A binder for this site has to cover exposed aliphatic and aromatic side chains while accommodating the polar and charged groups around them. Burying a nonpolar group is usually favorable, but burying a polar one is costly unless a new partner replaces the water it loses. The target is the Arabidopsis thaliana SEED AND ROOT HAIR PROTECTIVE PROTEIN, and the binder is a helical miniprotein of 83 residues. Nothing here is measured: structures and outcomes alike are computed predictions.

Target sequence: YYGNEADPETGKLIPIAVEGIIKCKSGGKTYPIQGATARIACVKVDAYGNELVPISILSSKTDAKGYFIATIFPSQLRAGRTVTKCKTYLYKSPLADCDFPTDVNKGVRGQPLSTYRILQDKSFKLYWAGPFFYTSEPTYY

Starting binder: DLEEEIKKFNNQFLELVMYLFSEGRKEQVKSVIEALINYFKKLSKKEKKEVLEKAKKAKSKEELLKILLEAIRKDPDFLKAFQ

Predicted starting complex, target first:
């Protein structure tokens, strides 16, 4: 499971950012969705290691290329708390004709954070999620 | 030198925003600022809107840094919160 972690050299919690892409798959075509949102949900952990009520944040709306970003900074948590077991979910499509979520890359079940880059000399971790897809038709049986 | 100036503030928000700006990711810069603007507890709603509008129009990292540092000067607790 992945969440905000301490830098072993400084002991300082490293913020995380989640970036990804949301697309529509319809009529044999695939194209980015502008204005969609993802949801990042994490388990909170107290200073004693106990799991607390989860938190959930919404990403930015996707840009014209379908990219979103969400951020979690340690200061957004009560002192002594961290997050763990973070997953990225599809949340909302602005396209009335492409708003049925698919579970591609676990967009419905929640994709655990996995692939990341440490940037700005360990100032933050940038995770990649997706690509995630909506379709124009519901998935049946 | 500008990168060294940014690191001098030891601020995780500034570092993320300046990284995204350098990558040409202006929509994501706007998104991060919008997500965190309400953590400026000492800024009025009008001042928060002004910061957002100025940041949208920033044409350089130097201009963006100046805008953000002006807001931080009015609410130094924001700086401490993201160190």
């Amino acid at each position: 499971y992945y969440g905000n972690e301490a830098d072993p050299e400084t002991g300082k919690l490293i913020p995380i950012a989640v970036e990804g892409i949301i697309k529509c798959k319809s009529g044999g075509k695939t194209y980015p969705i502008q204005g969609a949102t993802a949801r990042i949900a994490c388990v909170k952990v107290d200073a004693y290691g106990n799991e607390l009520v989860p938190i959930s944040i919404l990403s930015s709306k996707t840009d014209a290329k379908g990219y979103f970003i969400a951020t979690i900074f340690p200061s957004q948590l009560r002192a002594g708390r961290t997050v763990t077991k973070c997953k990225t979910y599809l949340y909302k499509s602005p396209l009335a004709d492409c708003d049925f979520p698919t579970d591609v890359n676990k967009g419905v079940r929640g994709q655990p954070l996995s692939t990341y880059r440490i940037l700005q000399d360990k100032s933050f971790k940038l995770y990649w999620a997706g690509p995630f897809f909506y379709t124009s038709e519901p998935t049946y049986y | 030198d500008l990168e060294e100036e940014i690191k001098k503030f030891n601020n995780q928000f500034l570092e993320l925003v300046m990284y995204l700006f350098s990558e040409g990711r202006k929509e994501q810069v706007k998104s991060v600022i919008e997500a965190l603007i309400n953590y400026f507890k000492k800024l009025s709603k009008k001042e928060k809107k002004e910061v957002l509008e100025k940041a949208k129009k920033a044409k350089s990292k130097e201009e963006l840094l100046k805008i953000l540092l002006e807001a931080i000067r009015k609410d130094p607790d924001f700086l401490k919160a993201f160190q």

All mutations are in the binder. Trial 1 combines Q12L, Q28A, L79F and F82Y. On helix 2, Q12 hydrogen-bonds to the backbone of target L13 and touches target P15 and F73. On helix 3, Q28 meets target I69. In the C-terminal loop, F82 rests on target F73, while L79 has no regular partner. Against the target, this form is predicted to perform worse than the start. It has no reliable placement, so the cause is unclear.

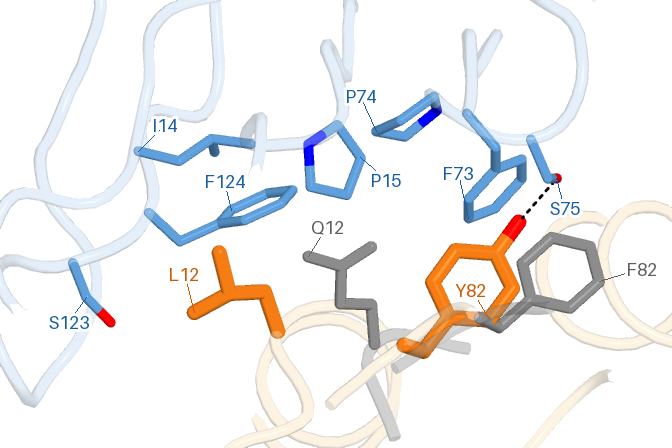
Q12L and F82Y near target P15, F73 and S75, with old side chains gray, new ones orange and target residues blue. In every panel, a dashed line is a polar contact in that particular model; the text follows the consensus of the predictions, so the two can differ.

Trial 2 makes Q12I, E15Q, Q28Y and F82I, revisiting three positions and adding E15 of helix 2, which hydrogen-bonds to target S123. What these mutations do, basically, is reduce predicted binding. No dependable pose emerges to show which is responsible.

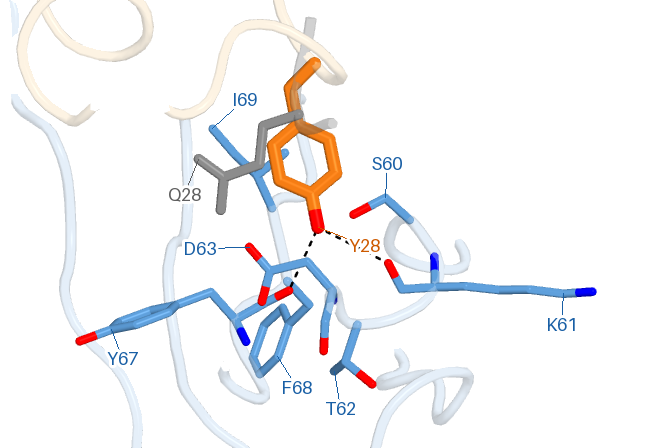
Q28Y near target S60, D63, Y67 and I69.

Trial 3 pairs F13M with Q28A. F13, on helix 2, grazes target F73, and Q28 lies against target I69. Once both mutations are in the sequence, predicted affinity is probably lower. The pose is uncertain, though a smaller contact surface is one possible cause.

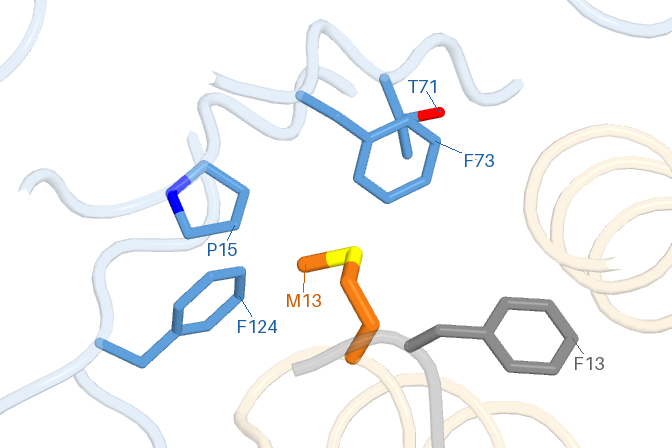
F13M near target P15, T71, F73 and F124.

Trial 4 makes E15N and F82Y, altering partners of target S123 and F73. Honestly, this mutant looks like a wash in the prediction, and it is not kept. The binder shifts: N15 still bonds to target S123, and Y82 bonds to target S75 and, through backbone, K12. Binder Q12 loses target L13 and F73, so gains and losses may cancel.

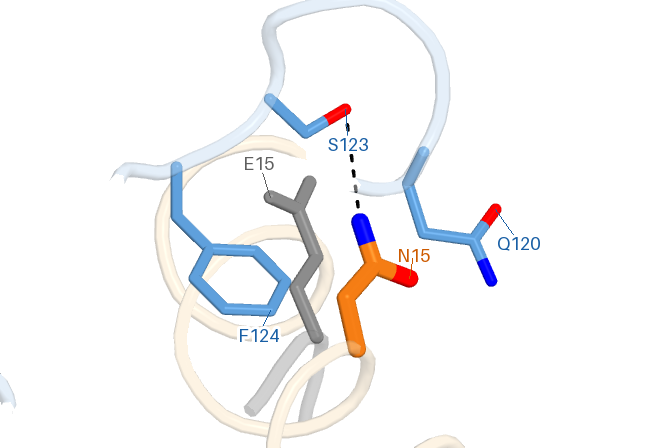
E15N near target Q120, S123 and F124, with the old binder laid onto the new pose.

Trial 5 combines E3N, K7Q, L16V and A81Y. On helix 1, E3 and K7 only brush target Q120 and D121. L16, on helix 2, sits against target T71, F73 and F124, and loop residue A81 makes a backbone hydrogen bond to target S75. Introduce these and what you get is a decline in predicted binding. The binder finds no clear position; shortening the central leucine may contribute, but that change is not isolated.

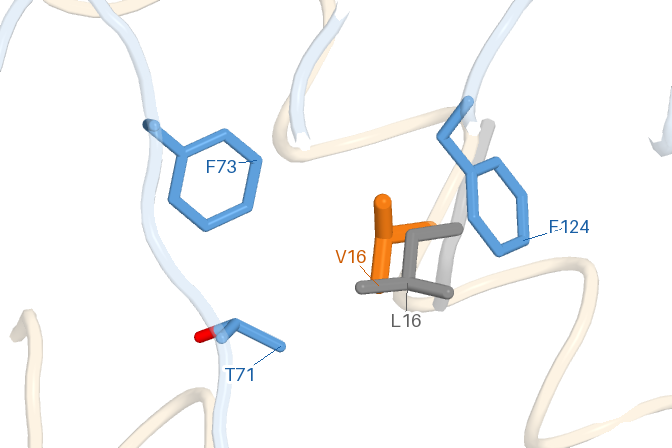
L16V near target T71, F73 and F124.

Trial 6 tests Q12L alone, removing the amide that bonds to the backbone of target L13. This form is predicted to perform on a par with the starting design, which stays. In a shifted pose, L12 meets target Q120, S123 and F124, and binder F13 settles on target P15 and F73. Lost packing on target L119 and I69 may offset these gains.

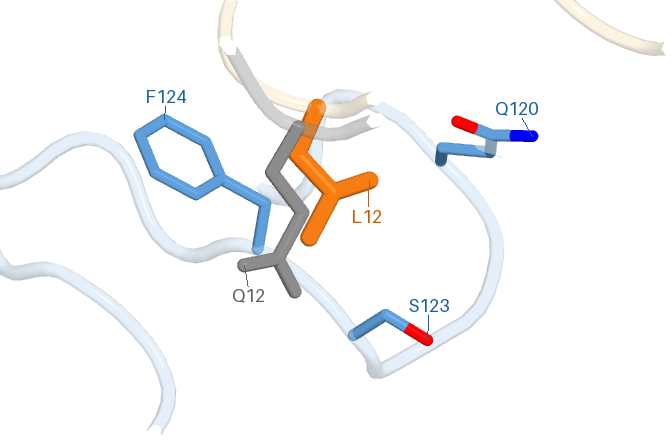
Q12L near target Q120, S123 and F124, with the old binder overlaid on the new pose.

Trial 7 tests F82Y alone, adding a hydroxyl to the ring that touches target F73. What F82Y does is reduce predicted binding, with no trustworthy pose to explain why. Since it is neutral alongside E15N, its effect seems to depend on the rest of the sequence.

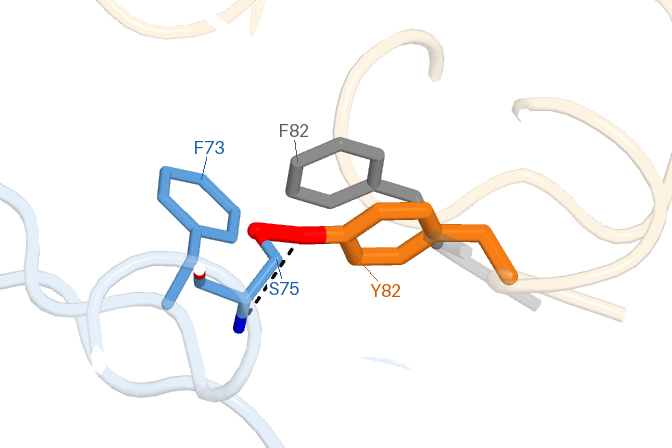
F82Y near target F73 and S75, with the old binder overlaid on the new pose.

Trial 8 makes Q12K, Y19W, Q28M and Y39D. Besides the two glutamines, this changes Y19 of helix 2, which covers target L119, F124 and L126, and Y39 of helix 3, which touches target Q76. With these in the sequence, predicted affinity is about unchanged, and none is kept. Binder K12, W19 and M28 all find nonpolar contacts, while D39 hardly reaches target Q76. Even lysine offers a hydrocarbon stem for packing, which may explain the tolerance.

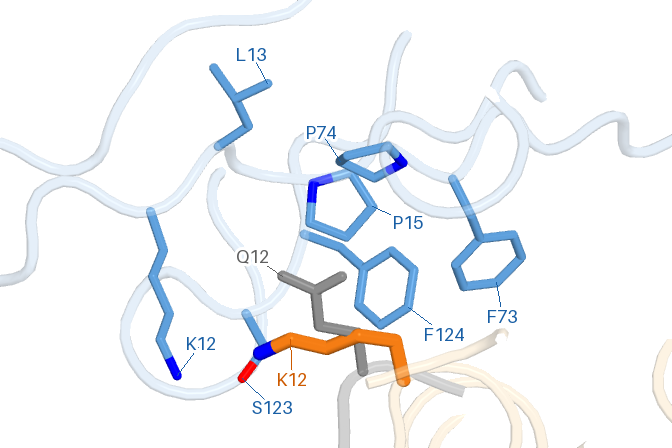
Q12K near target P15, F73 and F124.

Trial 9 makes Q83Y at the binder's C-terminus, where glutamine skims target K12. Honestly, the mutant looks like a step backward in the prediction. Its placement is unresolved, and so faint an original contact does not explain the loss.

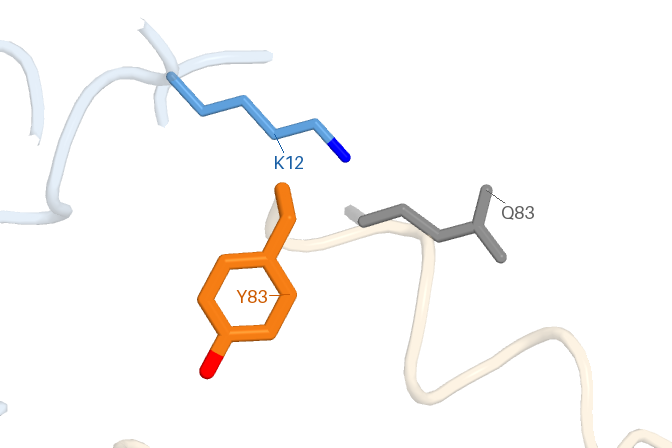
Q83Y near target K12.

Trial 10 combines S31N, L36N, L79F and F82Y. On helix 3, S31 lightly touches target S60 and I69, while L36, like F82, lies against target F73. L79 lacks a steady contact. Introduce these and you get an improvement in predicted binding, making this the best design so far. N31 hydrogen-bonds to target S60, N36 to target T71 and Q76, and Y82 to target Q76, while F79 remains unengaged. N36 and Y82 still touch target F73, so the set may work by satisfying polar neighbors while keeping that ring covered.

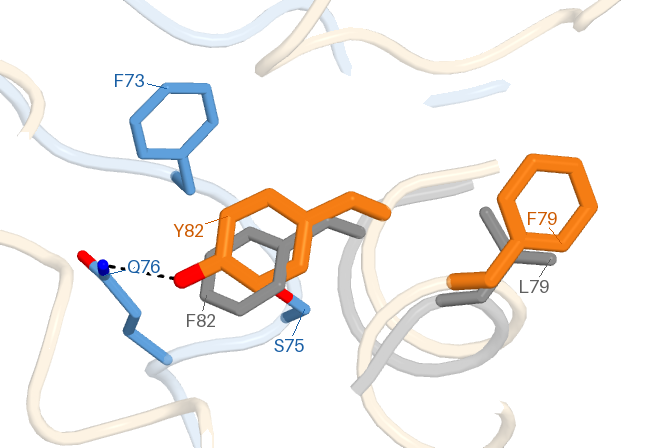
F82Y and L79F near target F73, S75 and Q76.

Trial 11 adds L16W and Y82S to that design, in which L16 touches target A17 and F124, and Y82 engages target F73 and Q76. This form is predicted to perform better than the best design so far, and replaces it. The pose shifts, and W16 spans target A17, I69, T71, L119 and F124, hydrogen-bonding to the threonine. S82 makes only glancing contacts. The broad indole is a plausible source of the gain, although neither mutation is tested alone.

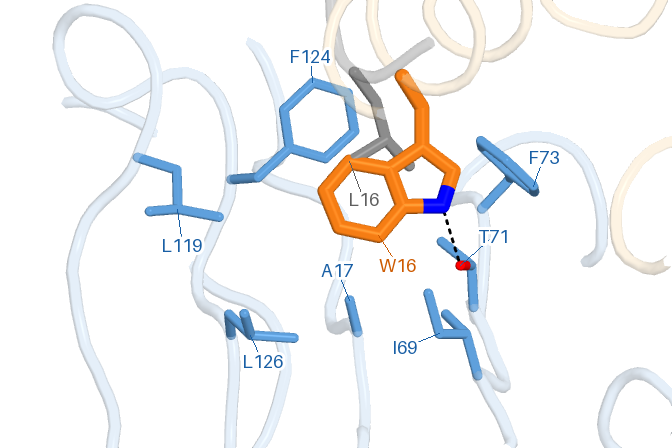
L16W among target A17, I69, T71, L119 and F124.

Trial 12 makes V32F on helix 3, where valine scarcely reaches target S60 and I69. What V32F does, basically, is boost predicted binding, and it is carried forward. F32 presses against target I69, probably filling space that valine leaves open. Binder Q28 also gains hydrogen bonds to target S60 and the backbone of target K61 and Y67, while W16 loses its bond to target T71. Here the credit belongs to a single mutation.

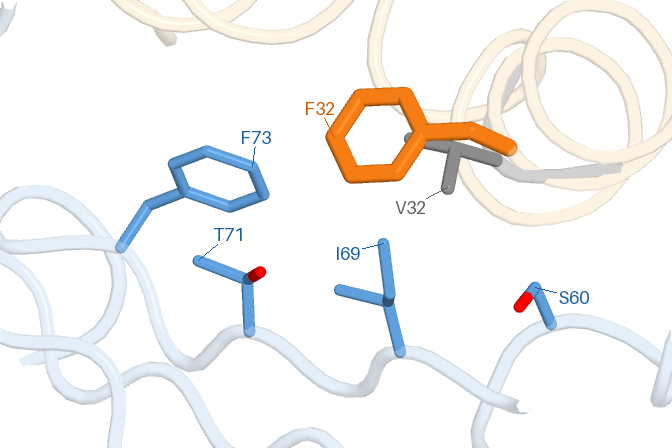
V32F near target S60, I69 and T71.

Trial 13 combines Q12L, W16I, Q28A and S82Y. Q12 bonds to the backbone of target L13, Q28 holds its new hydrogen bonds, W16 covers target A17, I69, F124 and L126, and S82 touches target K12. Once these mutations are in, predicted affinity is higher, and all are kept. L12 lies across target P15, T71, F73 and F124, I16 meets target T71 and F124, and Y82 meets target K12 and S123. A28 makes little contact, but binder E15 regains its bonds to target S123. Better seating of helix 2 may outweigh the lost glutamine bonds.

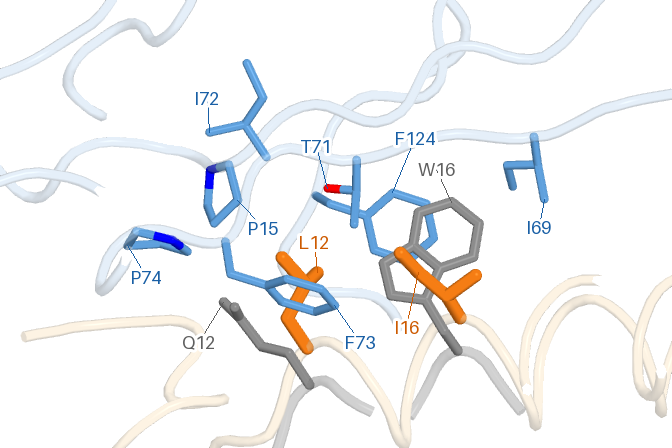
Q12L and W16I near target P15, T71, F73 and F124.

Trial 14 makes I16L, N36Y, K80M and Y82Q. I16 touches target T71 and F124, N36 target F73, and Y82 target K12 and S123; loop residue K80 brushes target P74. The mutant looks like a step backward in the prediction and is dropped. L16 keeps the same partners, and Y36 reaches target I57 and the backbone of target L58, but Q82 makes little contact. Binder L12 and F13 both leave target F73, perhaps because the larger Y36 competes for that ring.

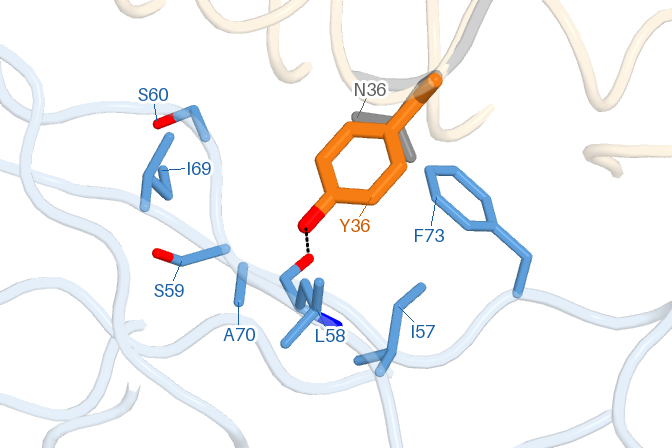
N36Y near target I57, L58 and F73.

Trial 15 combines I16V, E27Y, Y39V and F79I. I16 meets target T71 and F124, while E27, on helix 3, bonds to target Q34 and the backbone of target A64. Y39 and F79 now both touch target F73, and Y39 bonds to target Q76. Introduce these mutations and you get a large decline in predicted binding. V16 retains only target F124, Y27 merely grazes target D63, and V39 and I79 have no steady partners. The likely cost is losing packing and polar anchors together.

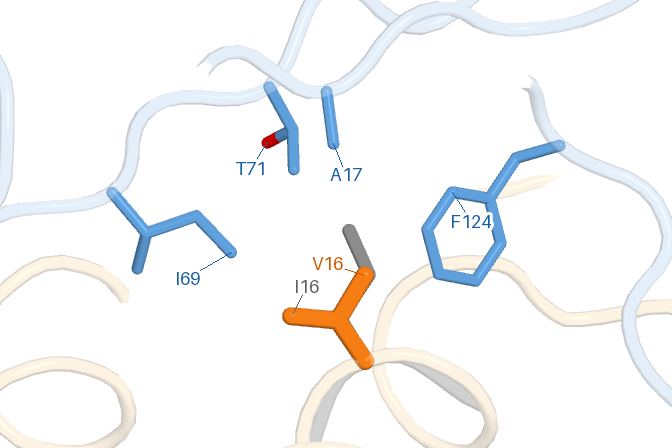
I16V near target A17, I69, T71 and F124.

Trial 16 makes I16Y, M18Q, Y19F and F78W. Near I16 on helix 2, M18 skims target K122, and Y19 bonds to target R117 while covering target L119 and L126. Loop residue F78 lies against target F73, S75 and Q76. This form is predicted to perform far worse than the best design so far, and yields no credible pose. Losing the Y19 hydroxyl or crowding the loop could matter. Size alone at position 16 is an unlikely explanation, since tryptophan fits there in trial 11.

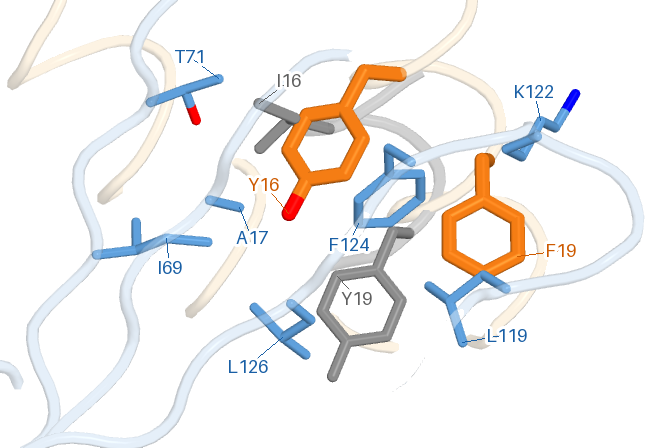
Y19F and I16Y near target T71, L119, F124 and L126.

The best design overall comes from trial 13 and is predicted to bind far better than the start. It carries Q12L, L16I, Q28A, S31N, V32F, L36N, L79F and F82Y.

Final binder: DLEEEIKKFNNLFLEIVMYLFSEGRKEAVKNFIEANINYFKKLSKKEKKEVLEKAKKAKSKEELLKILLEAIRKDPDFFKAYQ

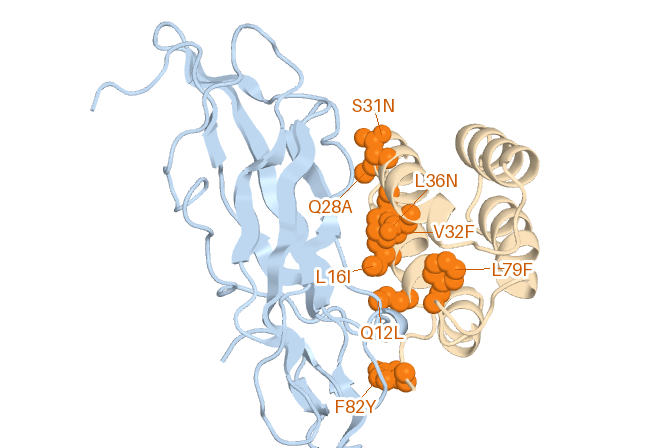
The whole final complex, with the target pale blue, the binder pale orange and side chains that differ from the start as orange spheres.

The predictions favor continuous nonpolar cover over target P15, I69, T71, F73 and F124. On the binder, that means aliphatic side chains at 12 and 16, leucine at 20, and phenylalanine at 32, the only change shown to help by itself. Binder F13, Y39, F78 and F79 surround target F73 with rings, alongside the compact N36. Around this core, the predictions favor hydrogen-bonding side chains: E15 for target S123, Y19 for target R117, E27 for target Q34, N31 for the backbone of target K61 and T62, and Y39 for target Q76.

They disfavor sets of mutations that put valine at 16, strip rings away from target F73 while removing polar anchors, or combine tyrosine at 16 with phenylalanine at 19 and tryptophan at 78, though individual blame is uncertain. Leucine at 12 and tyrosine at 82 suit the final interface, yet neither helps the starting design alone, so they are best chosen together with the rest of the binding face.